Side-chain changes in a minibinder for a DUF433 protein

The target is a DUF433 domain-containing protein from Anaerolineae.

Target sequence: MADQPLTLDLTKYIEKRHFGERPHIRGRRIPVALIADARHKQALDITELMEAYTLTEAEVLAALLYYAENQAEIDRYERAYADASTEDWVAHGDDSFLLR

Starting binder: PSLKELIRLDEEYDKLDDDEYEKAYSIGRKIFNILVSFEKEIPNLSAEEASVVLIIADYYAYMARNPEDRKILEELAELLIKHIREKLKEERAQ

Backbone model:
């Protein structure tokens, strides 16, 4: 086999299970975007993120790395989510919450 | 508002089958009302308690199709993260 480049498998820490295409911490409902906003907009450092969300250092760093490598996709997705239509929701006759 | 009740309802919502529309609406409305009631209690929350409320509020803001409900939950989430930051800074200054 030819030598393989060094790879990092972020799926040990990040998955897309509870929010459609919005990535989040594996086993937790904490989106990468939430962690990134807390770090970049609220200036929480790594230790503060670990304490605030009860996350390991590896989990915090994985989320931030995932964001750094996928920033344009994540930012586009968050903007598109903000503009989402209500048509399907209204069809149920109760405008409370989206079904899973 | 009861944090234990919020967590219990969130777990119940998570267990619903895809075709349990009426239960999803009923439980979702209860979750929303509890989340909104936490706004006045934010000063009394620890950073850990506020984080739990924030994580739940963020999820239901994302799931909400009603723009008014989503905006309310997004505003609550903003207040919660600000409170968490303030609490953590207080702890580190001591």
């Amino acid at each position: 086999m030819a030598d393989q480049p060094l790879t990092l498998d972020l799926t040990k820490y990040i998955e897309k299970r509870h929010f459609g295409e919005r990535p989040h911490i594996r086993g937790r409902r904490i989106p990468v975007a939430l962690i990134a906003d807390a770090r970049h907009k609220q200036a929480l450092d790594i230790t503060e993120l670990m304490e605030a969300y009860t996350l390991t250092e590896a989990e915090v760093l994985a989320a931030l790395l995932y964001y750094a490598e996928n920033q344009a996709e994540i930012d586009r997705y968050e903007r598109a989510y903000a503009d989402a239509s209500t048509e399907d929701w209204v069809a149920h006759g109760d405008d409370s919450f989206l079904l899973r | 508002p009861s944090l234990k009740e919020l967590i219990r309802l969130d777990e119940e919502y998570d267990k619903l089958d895809d075709d349990e529309y009426e239960k999803a609406y009923s439980i979702g409305r209860k979750i929303f009302n509890i989340l909104v009631s936490f706004e006045k209690e934010i000063p009394n929350l620890s950073a850990e308690e506020a984080s739990v409320v924030l994580i739940i509020a963020d999820y239901y803001a994302y799931m909400a199709r009603n723009p008014e409900d989503r905006k309310i939950l997004e505003e609550l989430a903003e207040l919660l993260i600000k409170h968490i930051r303030e609490k953590l800074k207080e702890e580190r200054a001591q």

All structures and binding changes here come from a computational model's predictions rather than from measurements.

The first variant combines D10F, I55M and P67T. D10 (helix 1) forms a salt bridge with target R29, I55 (helix 3) packs against target I30 and Y53, and P67 (helix 4) against target T86. The variant is predicted to perform far worse than its parent, the starting binder. The binder shifts, and although M55 keeps both neighbors, F10 cannot pair with the arginine's charge and T67 only grazes the target. Any of the three could be responsible.

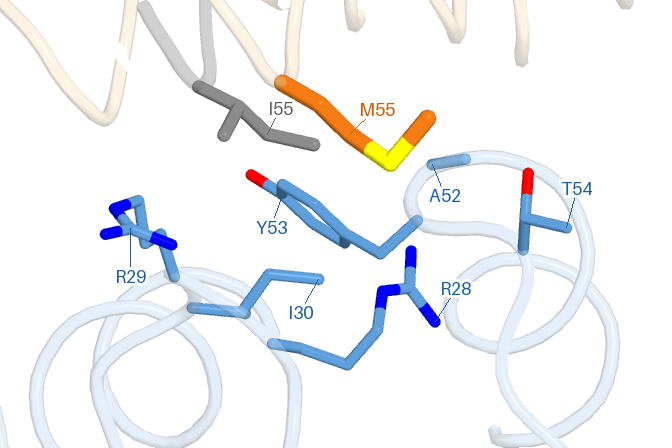
I55M near target I30 and Y53, with the old side chain gray, the new one orange and target residues blue. Here and below, any dashes link polar atoms that lie close in one sampled model; some don't hold up in repeat predictions, and the text doesn't count them.

Next come Y13W, R29F and R92K. Binder Y13 (helix 1) rests on target R100, while binder R29 (helix 2) and R92 (helix 4) pair with target D95 and D45, respectively. My guess, from the prediction, is that the trio weakens binding. W13 and K92 both add contacts, so the salt bridge missing at F29 is a plausible cause.

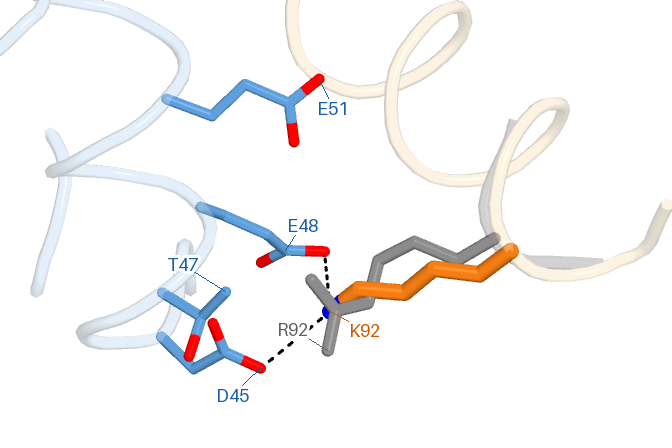
R92K beside target D45 and E48.

Y25N replaces a helix 2 tyrosine lying against target D94. Predicted binding is higher, and this variant becomes the parent. N25 hydrogen-bonds to the backbone of target F97 and L98, suggesting that a small amide can secure this loop, though contacts elsewhere also rearrange.

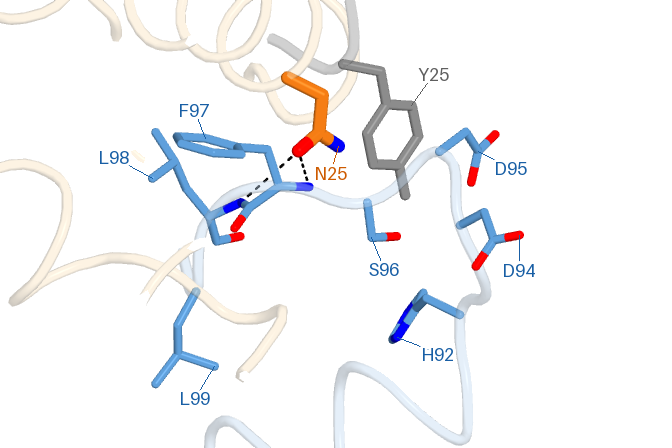
Y25N beside the target loop from D94 to L99.

L54Y and R85L follow. L54 (helix 3) packs against target A52 and Y53. R85 (helix 4) hydrogen-bonds to the backbone of target Q42 and A43 and pairs with target E48. Our model estimates that binding drops sharply, and it cannot place the binder reliably. Crowding by tyrosine or leucine's lack of polar groups could each contribute.

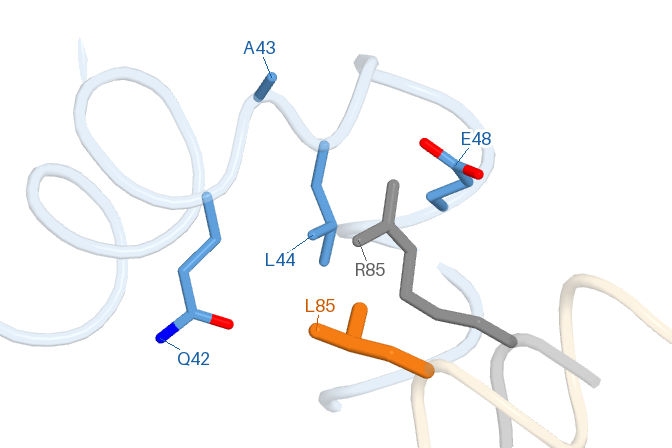
R85L near target Q42, A43 and E48.

The next variant carries A24Q and Y62R. A24 (helix 2) touches target R100. Y62 (helix 3) nestles among target F19, R22, P31 and E78, hydrogen-bonding to the two charged residues. The pair is predicted to perform much worse than the parent. Q24 makes little contact. R62 pairs with target E78 but brings positive charge beside target R22, in a site that probably prefers an aromatic ring.

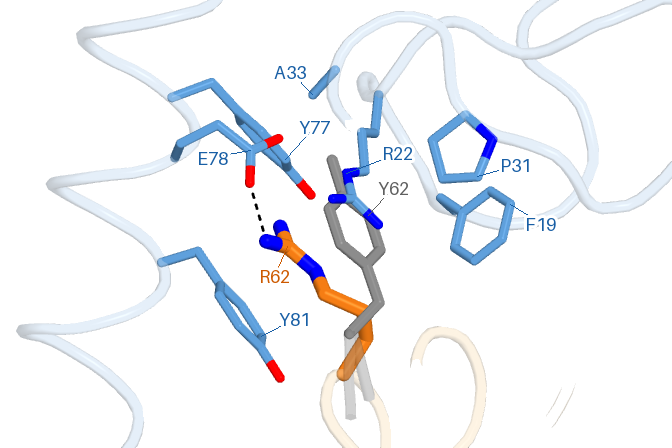
Y62R among target F19, R22, P31 and E78.

A64S alters a loop residue whose backbone hydrogen-bonds to target S85. I expect this change to weaken binding. Serine loses that bond and only brushes target F97 and L98, so even an added hydroxyl may unsettle the loop.

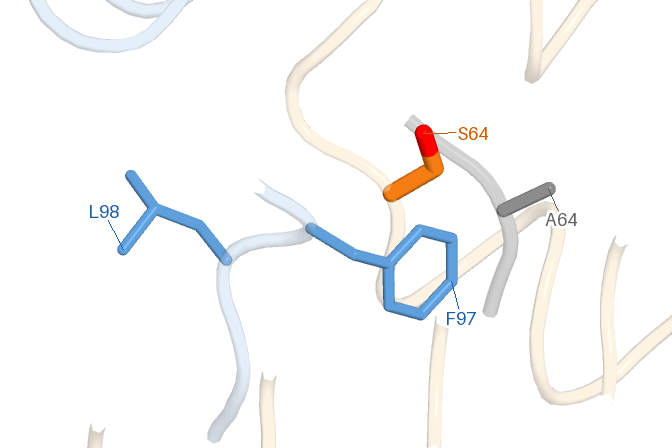
A64S near target F97 and L98.

F32Y, S51D and E78K come together. F32 (helix 2) packs against target F97, S51 (helix 3) hydrogen-bonds to target T54 and the backbone of target E51 and A52, and binder E78 (helix 4) grazes target Q42. Predicted binding is far lower. Y32 and K78 keep similar contacts, but D51 loses both backbone bonds. Aspartate cannot donate hydrogen bonds to carbonyls as serine can, which may explain the drop.

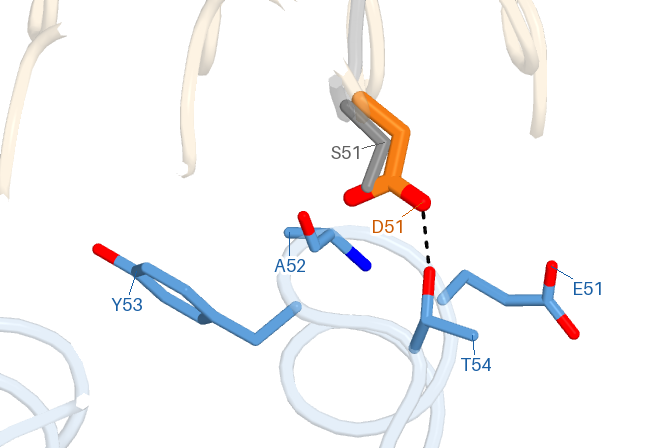
S51D beside target E51, A52 and T54.

F32L, A47I and S51A revisit two of those sites and add A47 (helix 3), which skims target E51. Our model estimates a large loss of binding. L32 still reaches target F97 and I47 remains marginal, while A51 makes no hydrogen bonds. The missing hydroxyl is again a suspect, though it is not tested alone.

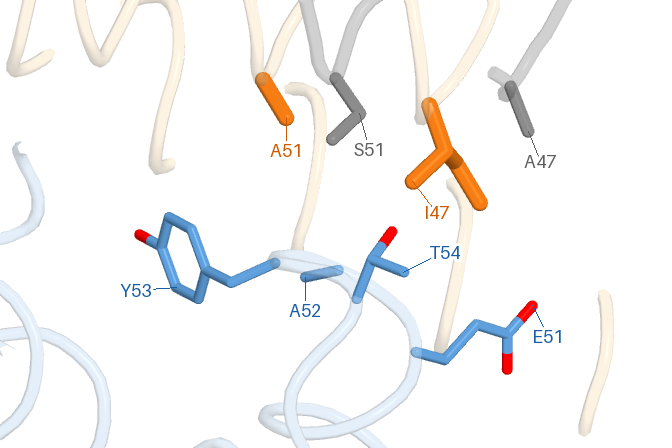
S51A and A47I near target E51, A52 and T54.

In D18P with I81S, loop residue D18 starts out paired with target R100, and I81 (helix 4) packed against target L44. The variant is predicted to perform worse than the parent. The binder moves, and neither replacement makes much contact. Losing either the charge pair or the hydrophobic packing could matter.

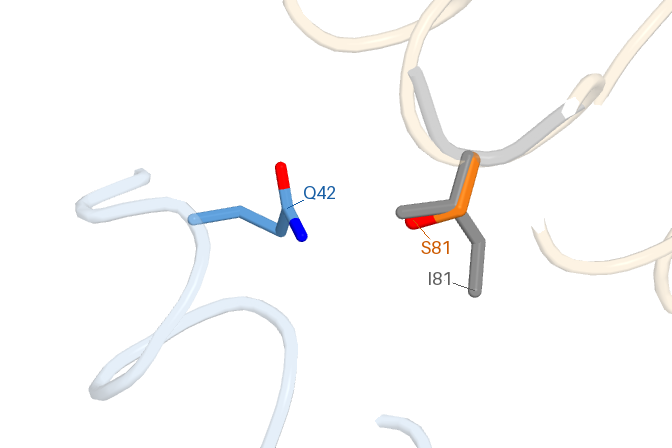
I81S near target Q42, with the old binder overlaid on the new pose.

Y60Q, Y62G and N66Y alter helix 3 and the loop beyond it. Y60 lies against target F97, Y62 fills the site around target F19 and R22, and N66 touches target W89. I expect much weaker binding. Y66 keeps its neighbor, but the binder shifts, Q60 finds no lasting partner and G62 offers only a backbone bond to target Y81. Stripping two aromatic rings probably costs packing, and glycine may also loosen the helix.

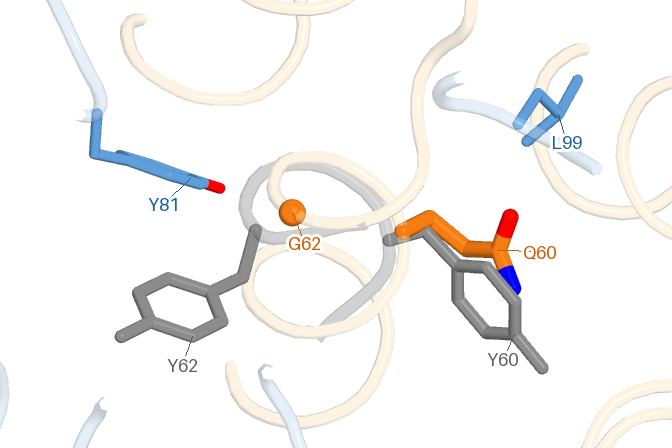
Y62G and Y60Q with target Y81 and L99, the old binder overlaid on the new pose.

Y21D and N25L both fall in helix 2, where Y21 touches target R100 and N25 bonds to the backbone of target F97 and L98. Predicted binding is far lower. Both replacements simply lean on target L98. The lost hydrogen bonds, the lost ring at position 21, or both may be responsible.

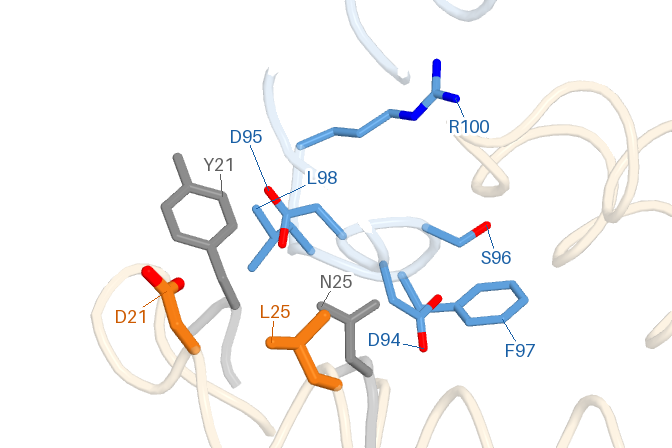
N25L and Y21D near target F97, L98 and R100.

I81L swaps the isoleucine against target L44 for its isomer. Our model estimates that binding is about unchanged, and the parent stays. Leucine keeps the contact, so the exact branching seems unimportant.

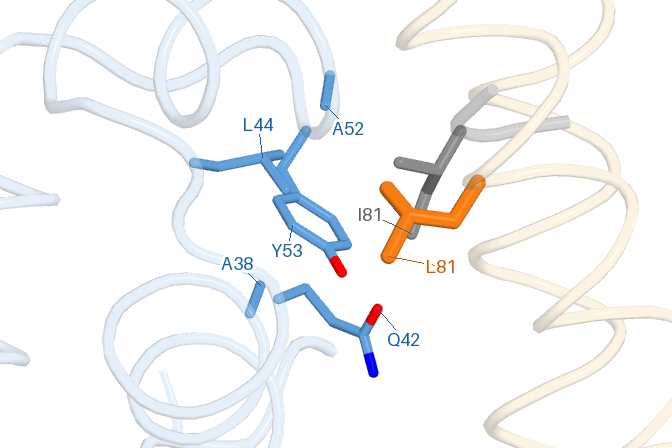
I81L near target Q42 and L44.

E48Q, N66Q and R70K follow. Binder E48 (helix 3) grazes target E51, N66 touches target W89, and R70 (helix 4) hydrogen-bonds to target S85. The variant is predicted to perform on par with the parent and is not kept. The binder shifts, Q48 remains marginal, Q66 leaves the tryptophan and K70 merely rests on the serine. Contacts gained elsewhere may compensate.

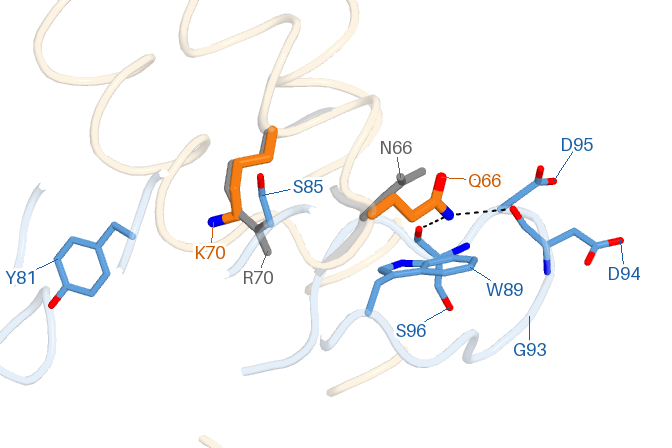
N66Q and R70K near target S85, W89 and S96, with the old binder overlaid on the new pose.

The next variant combines N25Y, A47S and L88T. N25 holds the target loop's backbone, A47 skims target E51, and L88 (helix 4) packs against target E48 and E51. I expect stronger binding, and all three changes pass into the new parent. The restored Y25 lies against target D95, S47 has no lasting contact, and T88 hydrogen-bonds to target E51. A hydroxyl plausibly suits this acidic patch better than leucine, though the credit cannot be assigned. The asparagine's bonds are evidently dispensable in this combination.

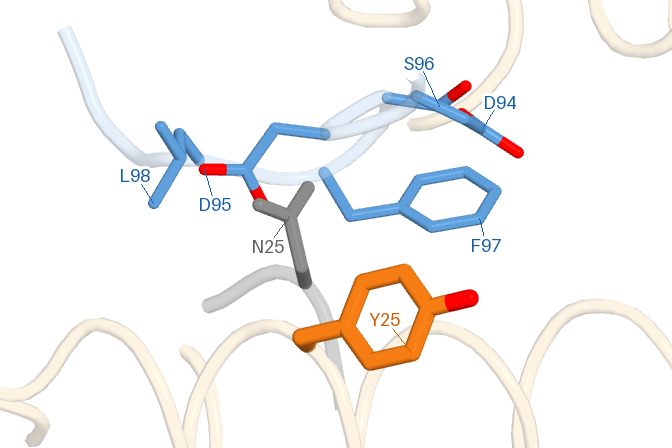
N25Y beside the target loop from D94 to L98.

D18R and R70K come next. D18 pairs with target R100, while R70 has no stable partner in this parent. Predicted binding is higher, and the variant becomes the parent. K70 also stays unengaged, whereas R18 lies against target R100 and hydrogen-bonds to its backbone. That residue ends the modelled chain, so its terminal carboxylate may make a second arginine welcome. Still, neither change is tested alone.

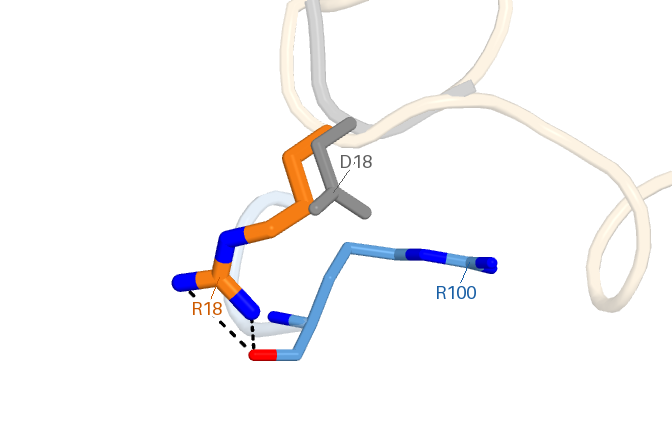
D18R beside target R100.

S51Y replaces the serine that hydrogen-bonds to target T54 and the backbone of target A52. Our model estimates a steep fall in binding and finds no reliable placement. Tyrosine has a hydroxyl but is probably too bulky. Together with the aspartate and alanine variants, this suggests a site for a small hydrogen-bond donor.

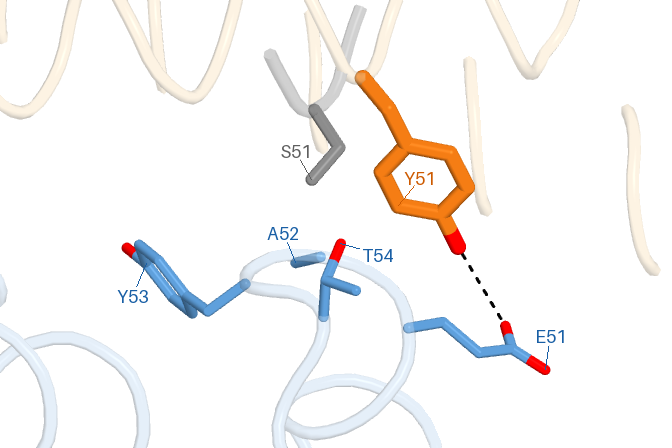
S51Y near target A52 and T54.

R65E is paired with I81K. Loop residue R65 forms a salt bridge with target D88, and I81 touches target L44. The variant is predicted to perform about as well as the parent, which stays. E65 faces a like charge in target D88 but hydrogen-bonds to target S96. K81 keeps the leucine contact, probably through its long hydrocarbon stem, and bonds to target Q42. Gains and losses may cancel.

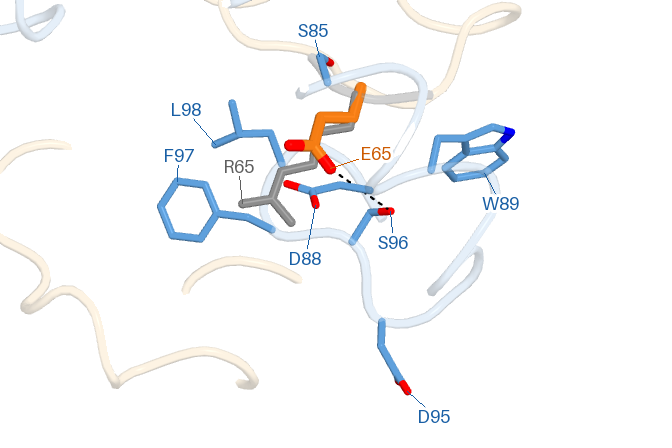
R65E near target S85, D88 and S96.

K15W changes a helix 1 lysine that only brushes target R100. I expect binding to stay about the same, and the change is not kept. Tryptophan finds no lasting partner, suggesting that this position lies outside the interface.

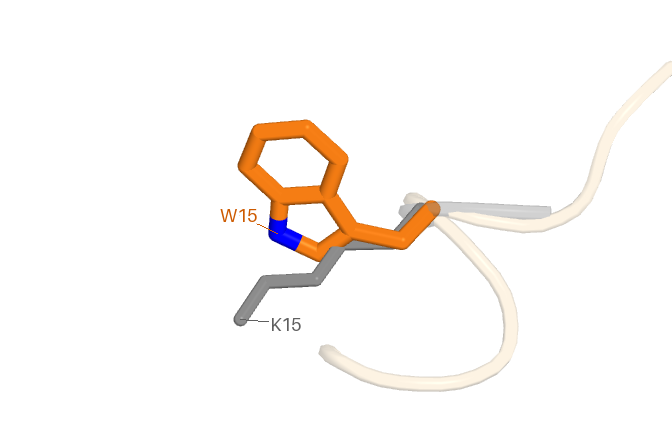
K15W, with no target residue close enough to draw.

Y59W enlarges a helix 3 ring that packs against target F19 and R29. Predicted binding is lower. Tryptophan keeps both neighbors and also reaches target H18 and R100, so the contacts do not explain the loss.

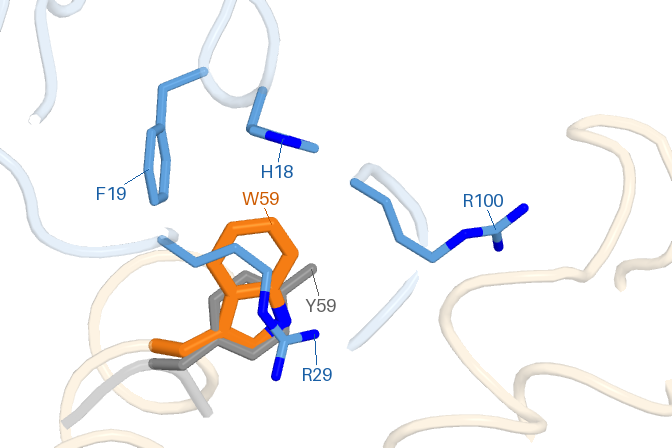
Y59W among target H18, F19, R29 and R100.

The best design is therefore the parent formed by D18R and R70K. With position 25 back to tyrosine, it differs from the start by D18R, A47S, R70K and L88T. Its interface is confidently modelled, and it is predicted to bind far better than the starting binder.

Final binder: PSLKELIRLDEEYDKLDRDEYEKAYSIGRKIFNILVSFEKEIPNLSSEEASVVLIIADYYAYMARNPEDKKILEELAELLIKHIREKTKEERAQ

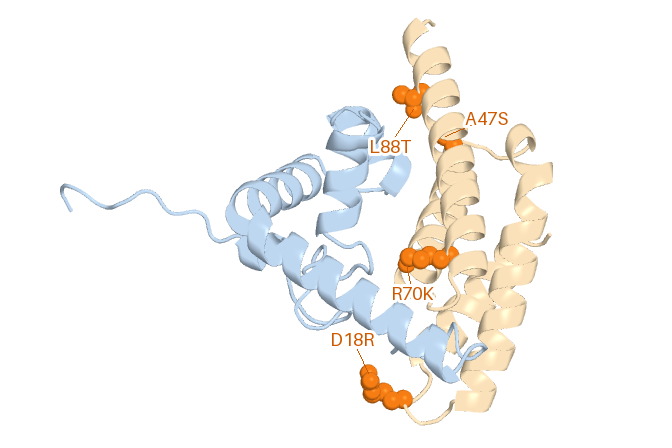
The final complex, with the target pale blue, the binder pale orange and side chains that differ from the start as orange spheres.

The predictions favor an interface built on binder helix 3: a small hydrogen-bond donor, S51, beside target A52 and T54, hydrophobic L54 and I55 against target Y53, and tyrosines at 59 and 62 around target F19, R22 and R29. Flanking this core, they favor acidic D10 facing target R29, R18 at the target's chain end, and R85 and T88 beside target E48 and E51, although these preferences rest on combined changes. Position 81 accepts leucine and apparently lysine against target L44, position 25 works as asparagine or tyrosine depending on context, and position 15 appears tolerant.

The predictions disfavor tyrosine at 51, tryptophan at 59 and serine in place of A64. Less directly, they also warn against removing the hydroxyl at 51, the ring at 62 or the charge at 85.